Tuning a minibinder against phosphoribosyl-AMP cyclohydrolase

The target is a bacterial phosphoribosyl-AMP cyclohydrolase: MKEKTYIEADGREGTPVGIEDLKFDDRGLIPAIVQDADTKQVLTLAYMNAESLRRTLAIGQTVFWSRSRQEYWHKGETSGNFQHVTRIIADCDRDALVVLVHPDGPACHLGTVSCFNYPVREEETK

The starting binder has 75 residues: QEFFFLPLEERSRLYLAGRREAARQGISPEEFKEAMIEFKEAEAHPGPLSPEEQARYERNLALVSRVLEEARRRQ

Modelled complex:
Amino acid sequence: MKEKTYIEADGREGTPVGIEDLKFDDRGLIPAIVQDADTKQVLTLAYMNAESLRRTLAIGQTVFWSRSRQEYWHKGETSGNFQHVTRIIADCDRDALVVLVHPDGPACHLGTVSCFNYPVREEETK
Amino acid sequence: QEFFFLPLEERSRLYLAGRREAARQGISPEEFKEAMIEFKEAEAHPGPLSPEEQARYERNLALVSRVLEEARRRQ
């Protein structure tokens, strides 16, 4: 079976990327947009280093690197709200990821499905 | 180990079944996860393993295989 491919703008079949092809920032991190695989809702933005991505791929569940706690964070290990990964897709510059998941529960530590519930004010306040 | 060739979501759900089976065998969730991670890291190692590393690899492979085979059987 051929691996899933990325289709370039000119119609060329894209080649899957390995971790070694990703562009981690100067702290060794890559942003990961976690998105519901069915609803397409953006659930959260978190960060991975190479090892957390390897762990994610190994067990099929999201493992992040917590910038504030400086430790690995296996989503759901305590709460039971695991995120079952269906696909991981790098962007055109290979410096960001979309991680498609089927979540077992709320993605946000505040108990909401998504962390993104706070519209930025479009008009100035008085 | 055939587990790592499963599609990601199937891998994830069998991993959780494995975690429950590991607990039945007296293996903590942390111990099971560590064995999975270490086994995968050793497979990716770019050279011969030391005797100590080889022994750990074989122990982890045996643990992981035993747990996952039983977990799959129970599904």
């Amino acid at each position: 079976m051929k691996e899933k491919t990325y289709i370039e703008a000119d119609g060329r079949e894209g080649t899957p990327v390995g971790i070694e092809d990703l562009k981690f920032d100067d702290r060794g991190l890559i942003p990961a947009i976690v998105q519901d695989a069915d609803t397409k809702q953006v659930l959260t933005l978190a960060y991975m280093n190479a090892e957390s991505l390897r762990r994610t791929l190994a067990i099929g569940q999201t493992v992040f690197w917590s910038r504030s706690r400086q430790e690995y964070w296996h989503k759901g290990e305590t709460s039971g709200n695991f995120q079952h990964v269906t696909r991981i897709i790098a962007d055109c510059d290979r410096d960001a990821l979309v991680v498609l998941v089927h979540p077992d529960g709320p993605a946000c530590h505040l108990g909401t499905v998504s962390c993104f519930n706070y519209p930025v004010r479009e008009e100035e306040t008085k | 180990q055939e587990f790592f060739f499963l599609p990601l979501e199937e891998r994830s759900r069998l991993y959780l079944a494995g975690r429950r089976e590991a607990a039945r065998q007296g293996i903590s969730p942390e111990e099971f996860k560590e064995a999975m991670i270490e086994f995968k890291e050793a497979e990716a190692h770019p050279g011969p393993l030391s005797p100590e590393e080889q022994a750990r690899y074989e122990r982890n492979l045996a643990l992981v295989s035993r747990v996952l085979e039983e977990a799959r059987r129970r599904q």

The site includes a target helix carrying Leu57, Ala58 and Ile59, the loop residues Gly60, Gln61 and Glu77, and strands bearing His74, His84, Val85, Thr86 and His102. The binder meets it with two helices and a loop. Every structure and binding effect described here is predicted by computation, not measured. Each variant is compared with the reference, the best design so far.

What does p.Leu8Trp do, in the binder's first helix, where leucine rests against the target's Leu57 and Val85? Predicted affinity falls. Tryptophan keeps both partners and also reaches the target's Arg87 and Ile88. Its bulky rings may fit less comfortably even though they touch more of the surface.

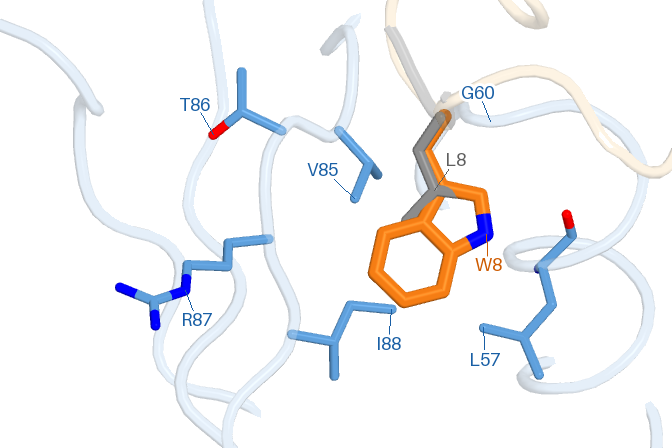
The p.Leu8Trp mutation, with the old side chain gray, the new one orange, and target residues including Leu57, Val85, Arg87 and Ile88 blue. Only one of the repeated predictions is pictured each time, with dashes for its possible hydrogen bonds; the text goes by what most predictions agree on, which may be fewer bonds.

Binder Ser12 nestles against the target's Gly60 and His84, hydrogen bonding to the Gly60 backbone, Gln61 and His84. How does p.Ser12Ala fare? It ranks far worse, and the binder cannot be placed reliably. Alanine lacks only the hydroxyl, so that group's hydrogen bonds probably help anchor the helix.

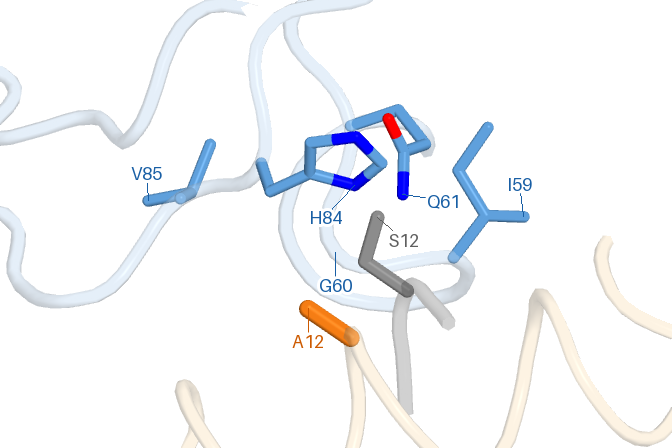
The p.Ser12Ala mutation beside target Gly60, Gln61 and His84.

What about p.Arg13Ser, which shortens a binder side chain lying against the target's His84? The ranking is about the same. Serine has no lasting target contact, and binder Phe4 and Glu9 lose contacts while Leu8 and Lys40 gain some. Either the arginine contributes little or these shifts offset its loss. The mutation is not kept.

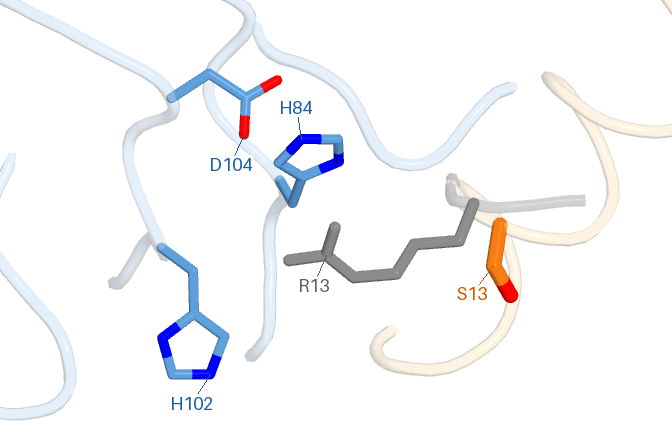
The p.Arg13Ser mutation with target His84, His102 and Asp104.

Binder Arg11 touches the target's Ile59 and hydrogen bonds to the Leu57 backbone. What follows from p.Arg11His? Predicted affinity holds roughly steady. Histidine still touches Ile59 and bonds to the backbone of target Ala58 instead, apparently a fair exchange. The starting design remains the reference.

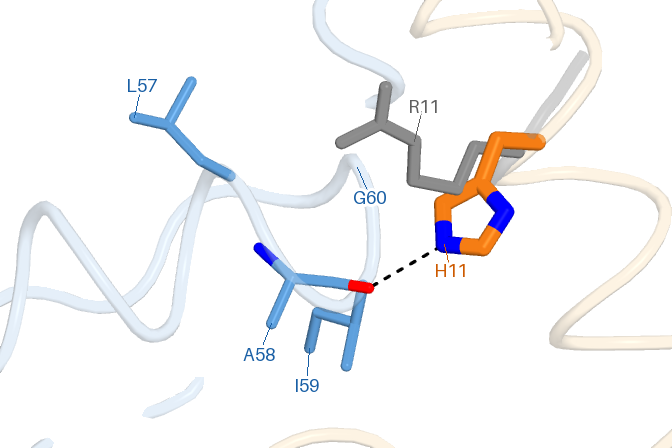
The p.Arg11His mutation near target Leu57, Ala58 and Ile59.

In the binder's second helix, Phe39 makes no consistent contact with the target. What does p.Phe39Leu bring? It ranks better and becomes the reference. Leucine also stays off the target, but binder Ser12 gains a backbone hydrogen bond with target Ile59, and binder Lys40 meets target Ala58. The effect is probably indirect, perhaps through how the binder's helices settle together.

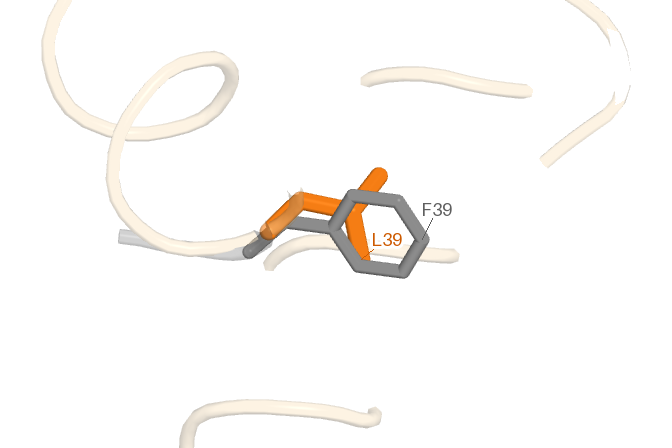
The p.Phe39Leu mutation, with no target residue near enough to be drawn.

How does the binder respond to p.Tyr15Arg, where the tyrosine leans on the target's Ile59? Predicted affinity falls sharply, and no dependable bound arrangement emerges. A flexible, charged side chain is likely a poor substitute for an aromatic ring against a hydrophobic isoleucine.

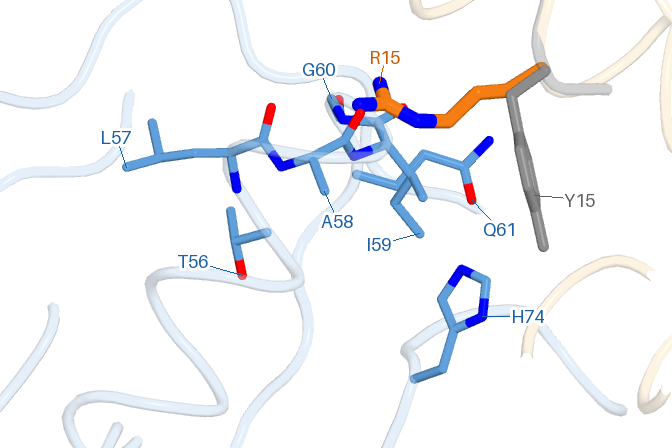
The p.Tyr15Arg variant laid onto the reference pose, near target Ile59, Gln61 and His74.

Binder Met36 only grazes the target's Ile59. What is the effect of p.Met36Ile? It is expected to help, and joins Leu39 in the new reference. Isoleucine brushes target Ala58 as well as Ile59, while the backbone bond from binder Ser12 to Ile59 disappears. Such light contacts hardly explain the gain, though a stiffer, branched side chain may improve local packing.

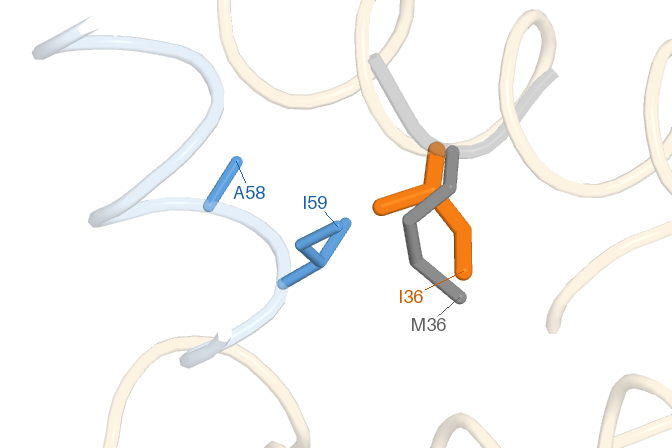
The p.Met36Ile mutation next to target Ala58 and Ile59.

What happens with p.Leu8Tyr, which sets a different aromatic where leucine meets the target's Leu57 and Val85? The variant ranks worse. Tyrosine keeps those neighbors, but binder Ser12 and Arg19 lose hydrogen bonds to the target backbone at Gly60 and Glu77, respectively. As with tryptophan, shape may be the problem, with the ring nudging the helix out of place.

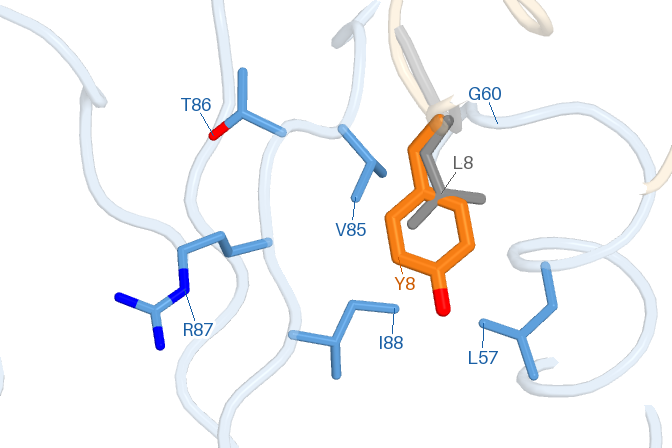
The p.Leu8Tyr mutation among target Leu57, Val85, Arg87 and Ile88.

And p.Leu8Thr, which offers the same patch something smaller and more polar? This is expected to hurt. Threonine touches target Val85 and Gly60 but no longer Leu57. Taken with the aromatic variants, this suggests that leucine supplies enough hydrophobic reach without excess bulk.

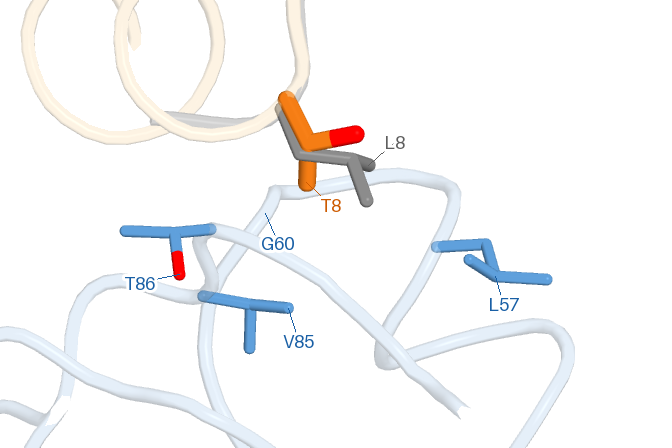
The p.Leu8Thr mutation with target Leu57, Gly60 and Val85.

What comes of p.Ser12Tyr, replacing the serine that bonds to the target's Gly60, Gln61 and His84 with another hydroxyl-bearing residue? Predicted affinity falls steeply, and the binder's position becomes uncertain. Tyrosine holds its hydroxyl at the far end of a large ring, so it probably crowds the site and cannot reproduce serine's bonds.

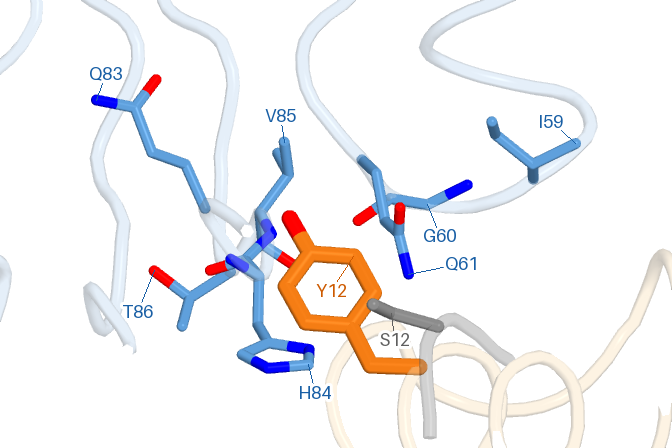
The p.Ser12Tyr variant laid onto the reference pose, near target Gly60, Gln61 and His84.

In the reference, binder Tyr15 now lies against both Ile59 and Gln61 of the target. How does p.Tyr15Phe compare? It ranks about level, and tyrosine stays. Phenylalanine preserves both contacts, although binder Arg19 loses its bond to the target's Glu77 backbone. The ring seems to matter more here than the hydroxyl.

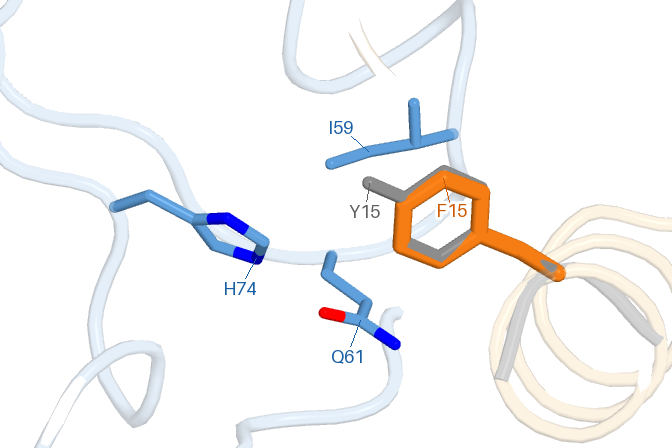
The p.Tyr15Phe mutation beside target Ile59, Gln61 and His74.

From the second helix, binder Lys33 hydrogen bonds to the target's His74 and forms a salt bridge with its Glu77. Where does p.Lys33Arg rank? Worse than the reference. Arginine retains the salt bridge but not the His74 bond, and binder Phe4 parts from target Ala58. Lysine's compact charged tip may serve both partners better than arginine's broad, flat one.

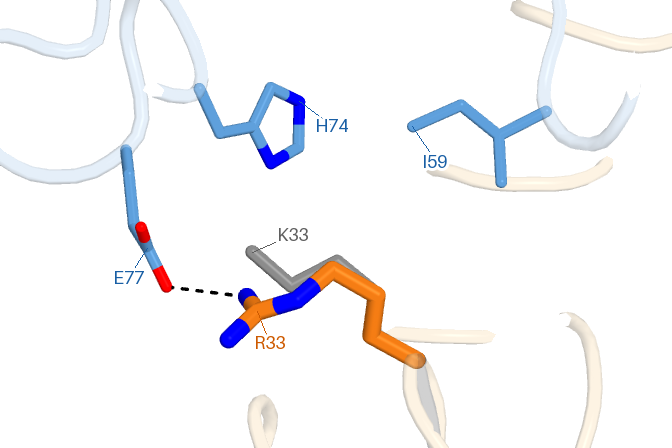
The p.Lys33Arg mutation with target Ile59, His74 and Glu77.

What does p.Phe4Glu do in the binder's opening loop, where phenylalanine covers the target's Ala58? It is expected to hurt badly. Glutamate finds no stable contact, and a charged group plausibly suits this nonpolar spot poorly. Yet the same contact vanishes at little cost with p.Arg13Ser and p.Arg11His, so the new charge or a change within the binder may also matter.

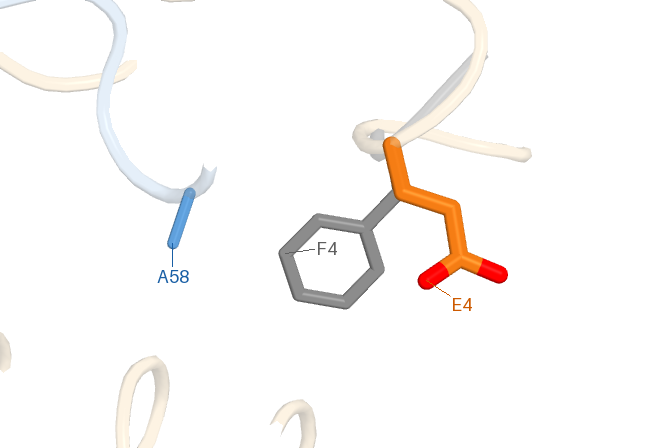
The p.Phe4Glu mutation near target Ala58.

How does p.Tyr15Trp perform, enlarging the ring that sits on the target's Ile59 and Gln61? Predicted affinity falls. Tryptophan holds both contacts and adds target His74, so lost contacts are not the explanation. The position may simply accommodate a single ring best.

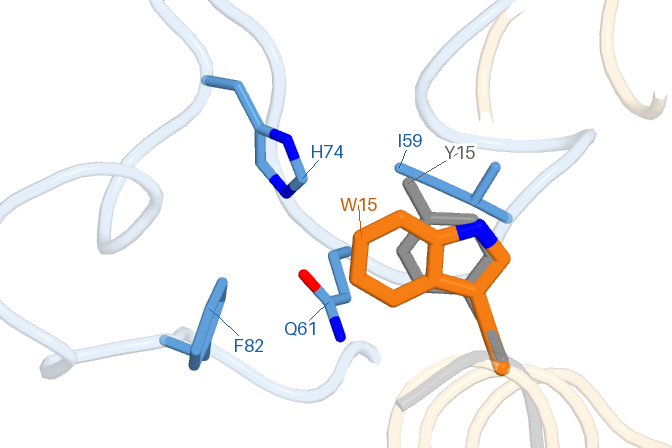
The p.Tyr15Trp mutation among target Ile59, Gln61, His74 and Phe82.

Binder Glu9 lies against the target's His84, Thr86 and His102, with a hydrogen bond to His102 and a backbone-to-backbone bond with Val85. What results from p.Glu9Arg? The variant ranks far worse. Arginine keeps the Val85 bond and still touches Thr86 and His102, but loses the His102 bond and the His84 contact. Elsewhere, binder Arg13 gains a salt bridge with target Asp104, and binder Phe4 leaves Ala58. The histidines likely prefer an acidic hydrogen bond acceptor to a positively charged donor.

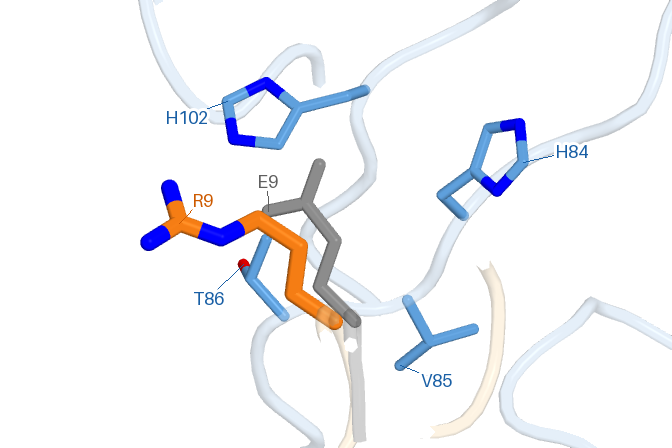
The p.Glu9Arg mutation with target His84, Val85, Thr86 and His102.

What of p.Phe3Trp, at a binder loop residue that just skims the target's Ala58? It ranks worse. Tryptophan touches Ala58 just as lightly, while neighboring binder Phe4 loses its contact there. The larger ring may disturb the loop, though the contacts alone do not settle the cause.

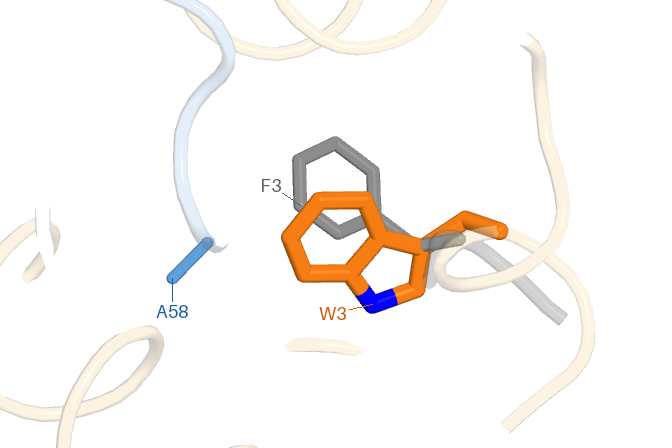
The p.Phe3Trp mutation beside target Ala58.

The best design overall is p.Met36Ile/p.Phe39Leu, which ranks far better than the start and has a confidently predicted interface: QEFFFLPLEERSRLYLAGRREAARQGISPEEFKEAIIELKEAEAHPGPLSPEEQARYERNLALVSRVLEEARRRQ

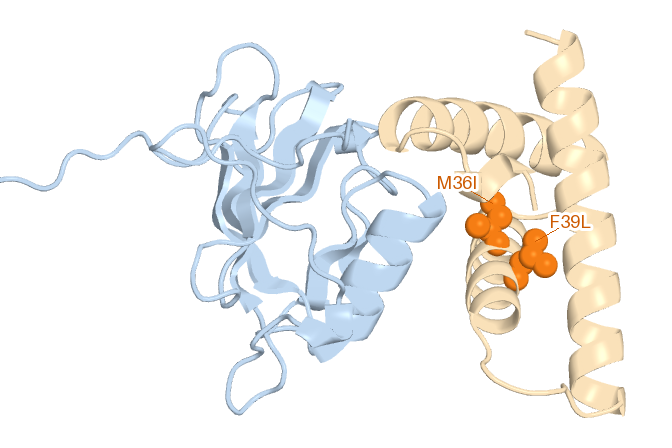
The final complex, with the target pale blue, the binder pale orange, and the side chains of binder Ile36 and Leu39 as orange spheres.

Against this target, the predictions favor a first helix with closely matched side chains. Binder position 8 suits leucine against target Leu57 and Val85, and position 9 suits glutamate beside His84 and His102. Position 12 calls for serine's small hydroxyl among target Gly60, Gln61 and His84, and position 15 for a single aromatic ring over Ile59. Outside that helix, they favor phenylalanine at position 4 and lysine at position 33, where it reaches target His74 and Glu77.

Binder positions 11 and 13 tolerate the substitutions tried, and the predicted gains come from branched aliphatic residues at 36 and 39, at or beyond the interface's edge. The predictions argue against aromatics or threonine at 8, alanine or tyrosine at 12, tryptophan at 3 or 15, glutamate at 4, and arginine at 9, 15 or 33, even where the new side chain touches more of the target.